Nanobody variants against a Variovorax DUF1488 protein

The target is a DUF1488 domain-containing protein from Variovorax.

Target sequence: MDFEGIYCFDTATVRFAIYPDGRDGARIIAQISEETLHDVFGTRNLGDRLLDTCKTHFVALSAAALRCHRANPKAPICLTIDDFSPRALPRSANDHDATSGAPVAA

Starting nanobody, numbered sequentially along the chain: EVQLVESGGGLVQPGGSLTLSCAASGFTFNYLGDAWYRQAPGKKRELVAAITRVGSIKYMDSVKGRFTISRDNAKNSVYLQMNSLRAEDTAVYYCARRDRSAPEYNSWGQGTLVTVSS

All structures and binding outcomes here are computed predictions, with no laboratory measurements behind them.

Q: What happens when the binder's Gly55 goes to Ala and Arg98 to Ser? Gly55, in CDR2, grazes target Leu46, while Arg98, in CDR3, hydrogen-bonds to the backbone of target loop residues Phe9 and Asp10.

A: Predicted binding is sharply reduced, so the starting nanobody remains the parent sequence. No reliable binding pose emerges. Serine is probably too short to reach that backbone, though either mutation could be responsible.

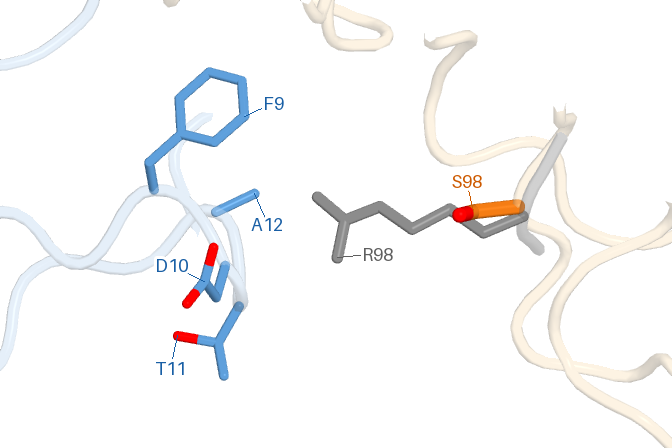
Arg98 to Ser, overlaid on the parent's pose near target Phe9, Asp10, Thr11 and Ala12, with the old side chain gray, the new one orange and target residues blue. Each close-up shows one of several predicted models, with close polar atoms joined by dashes; some don't hold up in repeat predictions, and the text doesn't count them.

Q: How about Thr52 to Asn with Gly55 to Trp? In CDR2, Thr52 rests against target Phe9 and Glu34 and hydrogen-bonds to the latter, while Gly55 brushes target Leu46.

A: This candidate scores below the parent sequence, and its placement is uncertain. Asparagine may not reproduce threonine's combination of packing and hydrogen bonding, or tryptophan may crowd the loop.

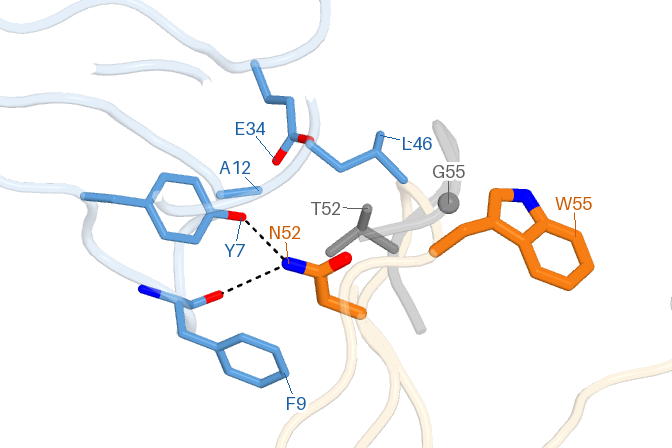
Thr52 to Asn and Gly55 to Trp, near target Phe9, Glu34 and Leu46.

Q: What do Arg53 to Ala and Val54 to Thr do? Both CDR2 residues touch target Glu35, and Val54 also meets Glu34, His38 and Leu46.

A: They are predicted to diminish binding greatly. No convincing complex forms, perhaps because a positive charge disappears beside an acidic helix and a packing methyl group becomes a hydroxyl.

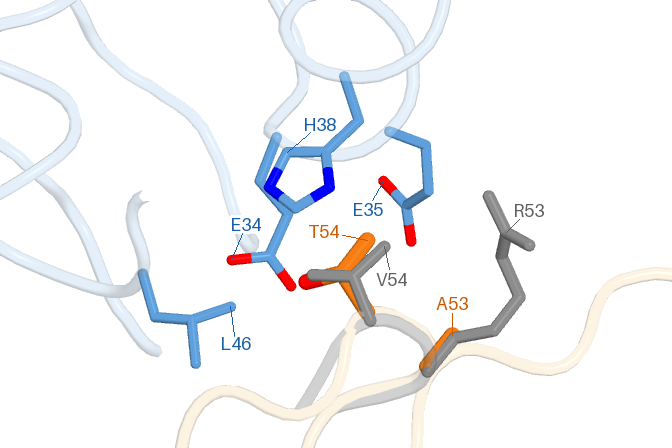
Arg53 to Ala and Val54 to Thr, overlaid near target Glu34, Glu35, His38 and Leu46.

Q: And Arg53 to Lys with Ile57 to Ala? Arg53 lies against target Glu35, and Ile57, in CDR2, skims target Phe9.

A: The pair scores far below the parent sequence and has no dependable pose. Lysine keeps the charge, so arginine's shape or the side chain at position 57 may matter.

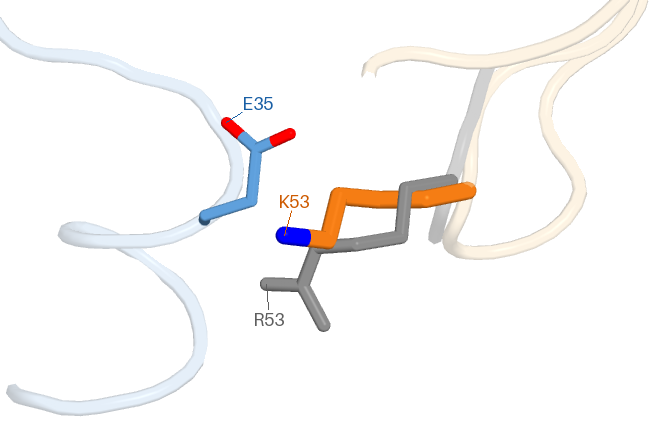
Arg53 to Lys, overlaid beside target Glu35.

Q: What follows from Gly55 to Phe and Arg98 to Tyr? The glycine borders target Leu46, and the arginine bonds to the target's Phe9 and Asp10 backbone.

A: Predicted binding is again much reduced, with the pose unresolved. Tyrosine lacks arginine's multiple hydrogen-bond donors, and the CDR2 turn may need glycine's flexibility.

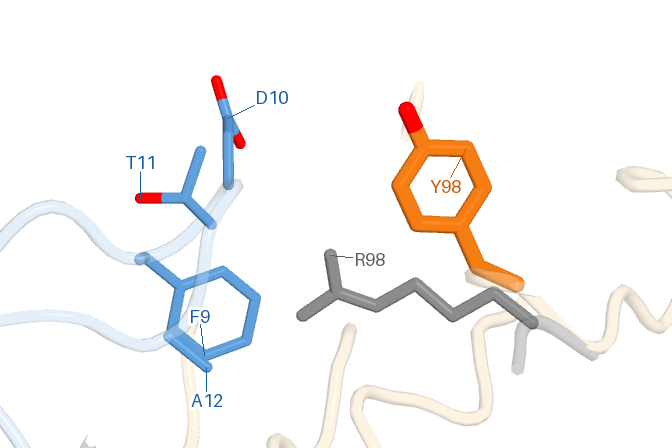
Arg98 to Tyr, overlaid near target Phe9 through Ala12.

Q: How does Ile57 to Tyr fare with Arg98 to Asn? Ile57 lightly touches target Phe9, whose backbone Arg98 engages along with Asp10's.

A: It scores far below the parent sequence and cannot be placed reliably. Three different Arg98 replacements have now fared poorly, suggesting that its reach helps here, although each came with another mutation.

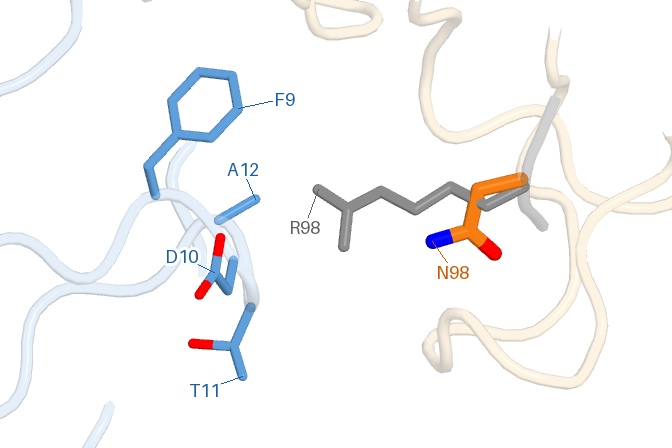
Arg98 to Asn, overlaid near target Phe9 through Ala12.

Q: What about Leu32 to His and Gly55 to Ile? Leu32, in CDR1, only just reaches target Glu35, as Gly55 does target Leu46.

A: Predicted binding is heavily reduced, leaving no trustworthy contacts to read. Small and large replacements for Gly55 have all accompanied losses, consistent with a backbone shape that favors glycine.

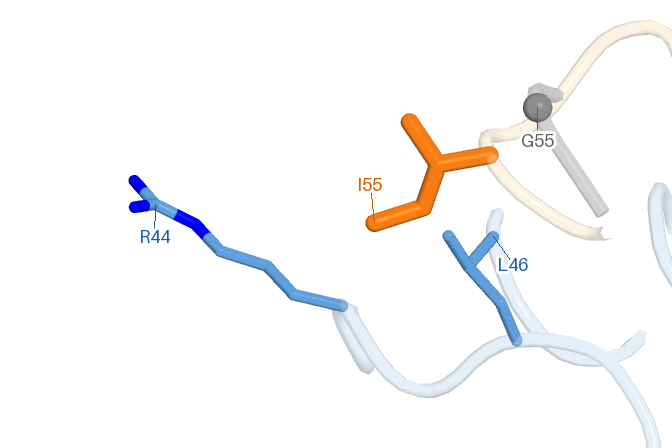
Gly55 to Ile, overlaid near target Arg44 and Leu46.

Q: What comes of Ile57 to Thr and Ser101 to Thr? Ile57 grazes target Phe9, and Ser101, in CDR3, makes no consistent target contact.

A: Predicted binding is greatly improved, and this candidate becomes the parent sequence. Thr57 still only grazes Phe9, and Thr101 has no lasting contact, so neither directly explains the gain. However, binder Arg100 gains a salt bridge to target Glu35, possibly through a shift in loop position.

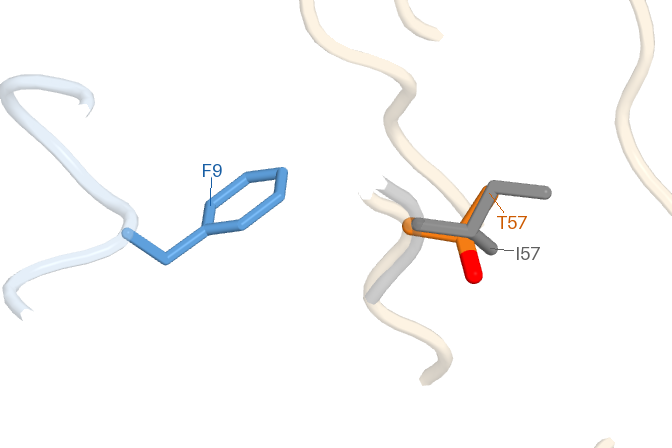
Ile57 to Thr, beside target Phe9.

Q: How about Gly33 to Leu with Val54 to Leu? Gly33, in CDR1, has no regular partner, while Val54 touches target Glu34, Glu35, His38 and Leu46.

A: This candidate scores above the parent sequence and replaces it. Leu33 packs against target Phe9, and Leu54 keeps the helix contacts but not Leu46. Binder Leu32 now meets target Thr11, and Arg53 forms a salt bridge with target Glu35. Covering the nonpolar Phe9 ring plausibly helps, but the two mutations' effects cannot be separated.

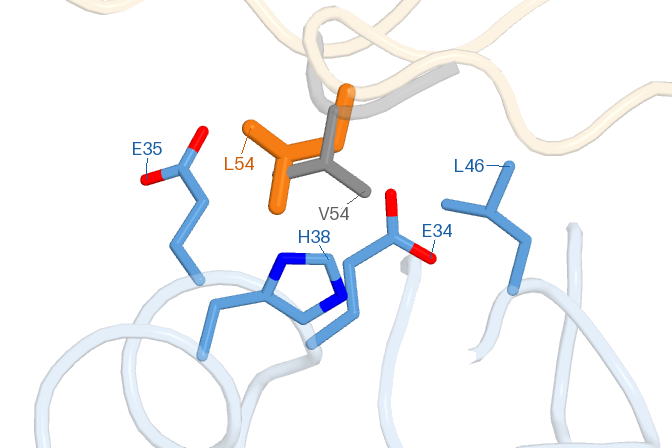
Val54 to Leu, among target Glu34, Glu35, His38 and Leu46.

Q: What happens with Ile51 to Lys and Leu54 to Tyr? Ile51, in CDR2, brushes target Phe9, and Leu54 sits against target Glu34, Glu35 and His38.

A: The result scores far below the new parent sequence, with no clear pose. Lysine may disturb the nanobody's own packing, and tyrosine may fit the helix poorly.

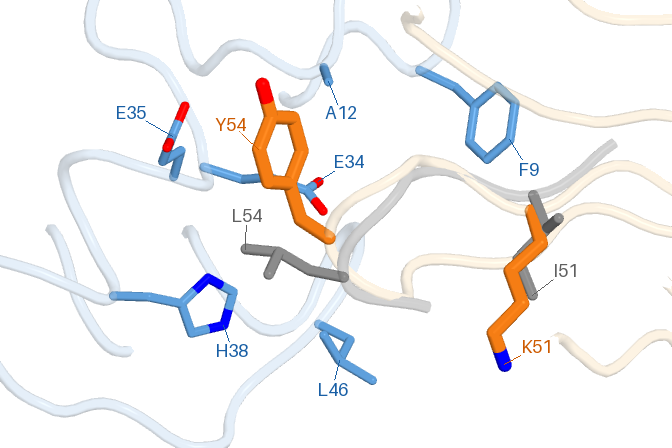
Ile51 to Lys and Leu54 to Tyr, near target Phe9, Glu34, Glu35 and His38.

Q: And Leu33 to Asp with Leu54 to Asn? These leucines cover target Phe9 and the target helix, respectively.

A: The mutations are predicted to diminish binding severely, and no settled arrangement appears. Both swap nonpolar surface for polar groups, and Asp33 might also be repelled by target Asp10.

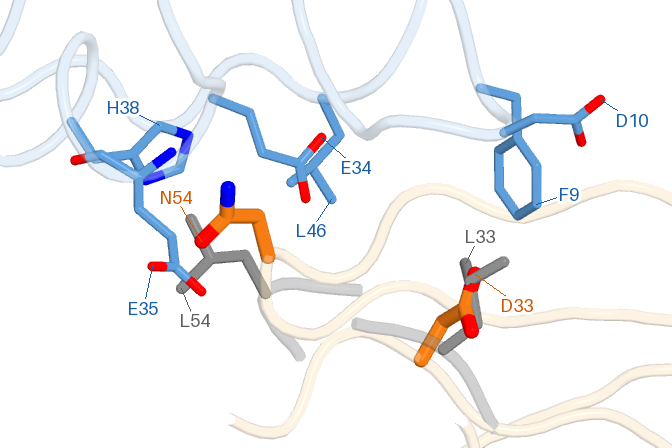
Leu33 to Asp and Leu54 to Asn, overlaid near target Phe9, Asp10, Glu34, Glu35 and His38.

Q: What do Leu32 to Val and Lys58 to Phe do? Leu32 touches target Thr11, while Lys58, in CDR2, lies along target Phe9 and forms a salt bridge with Asp10.

A: Predicted binding is strongly reduced. Phe58 still touches Phe9 but loses the salt bridge, and binder Thr52 loses its packing against Phe9. Val32 meets target Thr11 and Ala12, while binder Leu33, Leu47 and Thr52 pick up target Asp10, Phe9 and Ala12, respectively. The added packing apparently cannot offset what is lost, most plausibly the charge pair.

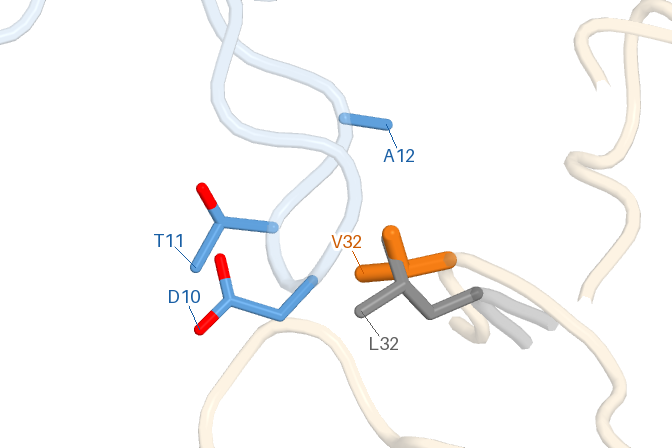
Leu32 to Val, near target Asp10, Thr11 and Ala12.

Q: How does Leu32 to Ile fare with Pro103 to Ser? Leu32 rests on target Thr11, and Pro103, in CDR3, has no persistent target contact.

A: Predicted binding is essentially unchanged, and the parent sequence stays. Ile32 only skims target Asp10 and Thr11, while binder Leu33 gains contact with Asp10. These small shifts may cancel out.

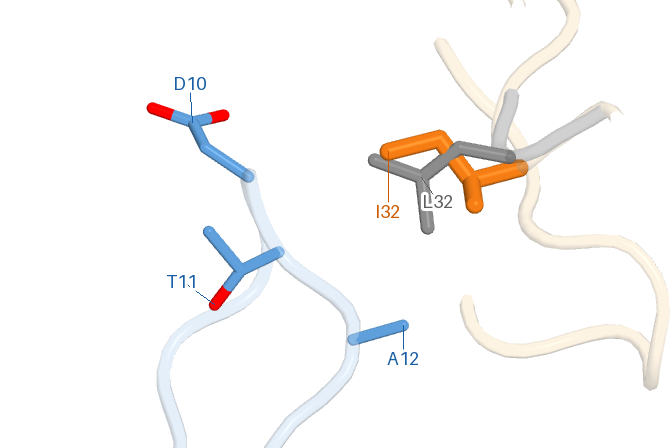
Leu32 to Ile, near target Asp10, Thr11 and Ala12.

Q: What about Leu32 to Pro and Ser56 to Ile? Leu32 contacts target Thr11, and Ser56, in CDR2, hydrogen-bonds to target Glu34 and the Gly47 backbone.

A: This candidate scores far below the parent sequence and lacks a credible pose. Isoleucine's side chain cannot make those hydrogen bonds, a likely cost, and proline may distort CDR1.

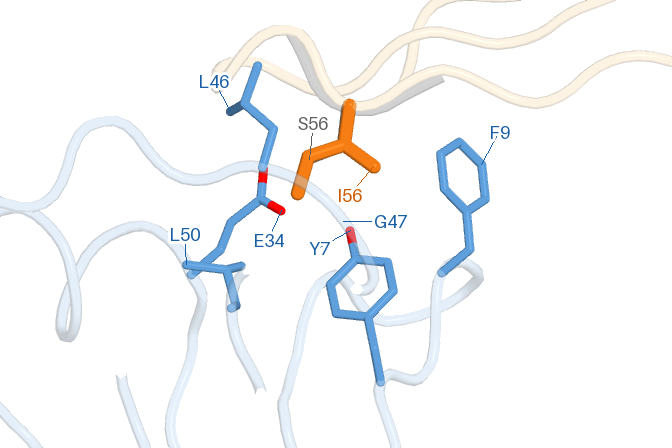
Ser56 to Ile, overlaid near target Glu34, Leu46 and Gly47.

Q: What follows from Thr52 to Val and Leu54 to Lys? Thr52 touches target Phe9 and bonds to Glu34, on the helix where Leu54 sits.

A: Predicted binding is greatly reduced, and the geometry is uncertain. Valine keeps threonine's shape without its hydroxyl, and lysine may pack less well than leucine despite the nearby glutamates.

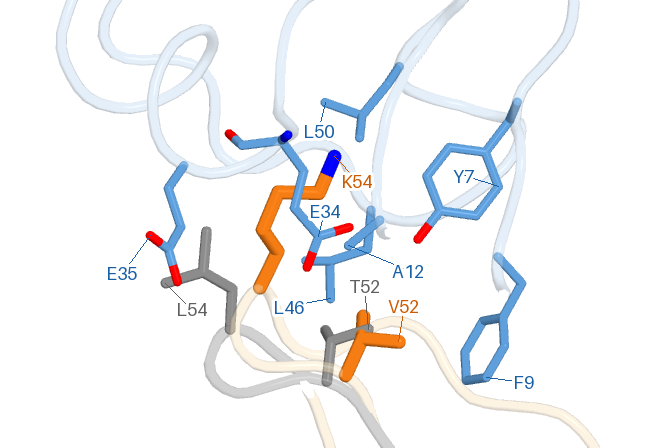
Thr52 to Val and Leu54 to Lys, overlaid near target Phe9, Glu34 and Glu35.

Q: What comes of Ala50 to Phe and Leu54 to His? Ala50, in CDR2, abuts target Phe9, and Leu54 meets target Glu34, Glu35 and His38.

A: The pair scores far below the parent sequence, with no well-defined complex. Phenylalanine may crowd Phe9, and histidine may be too polar or rigid to stand in for leucine.

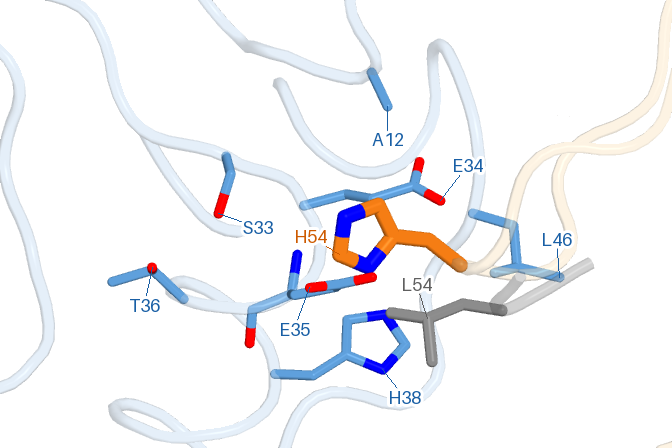
Leu54 to His, overlaid near target Glu34, Glu35 and His38.

The best design overall carries Gly33 to Leu, Val54 to Leu, Ile57 to Thr and Ser101 to Thr. It scores far above the starting nanobody, and its interface is predicted with moderate confidence.

Final sequence: EVQLVESGGGLVQPGGSLTLSCAASGFTFNYLLDAWYRQAPGKKRELVAAITRLGSTKYMDSVKGRFTISRDNAKNSVYLQMNSLRAEDTAVYYCARRDRTAPEYNSWGQGTLVTVSS

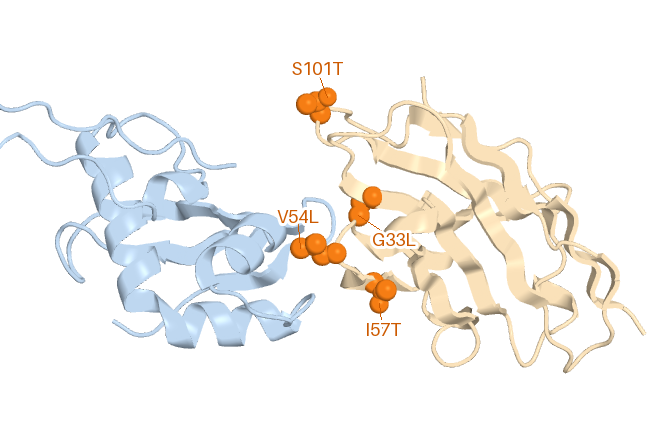
The final complex, with the target pale blue, the binder pale orange and side chains that differ from the start as orange spheres.

Because the mutations come in pairs, preferences at single positions are inferences. Around the target's Phe9 loop, the predictions favor a binder with a small Ala50, a nonpolar Leu33, an aliphatic residue at position 32 near target Thr11, and a positive Lys58 to pair with target Asp10.

Along the acidic helix, they favor hydroxyls on binder Thr52 and Ser56 for target Glu34, with Ser56 also reaching the target's Gly47 backbone. Binder Arg53 and Arg100 supply positive charge for target Glu35, and an aliphatic Leu54 lies against both glutamates and His38. Thr57 and Thr101 are favored together, seemingly for indirect reasons.

The predictions argue against removing those charge pairs and hydroxyls, adding bulk at position 50, or placing an acid at 33 or a polar or aromatic side chain at 54. They also favor keeping Gly55 and Arg98, although neither is among the final design's main contacts.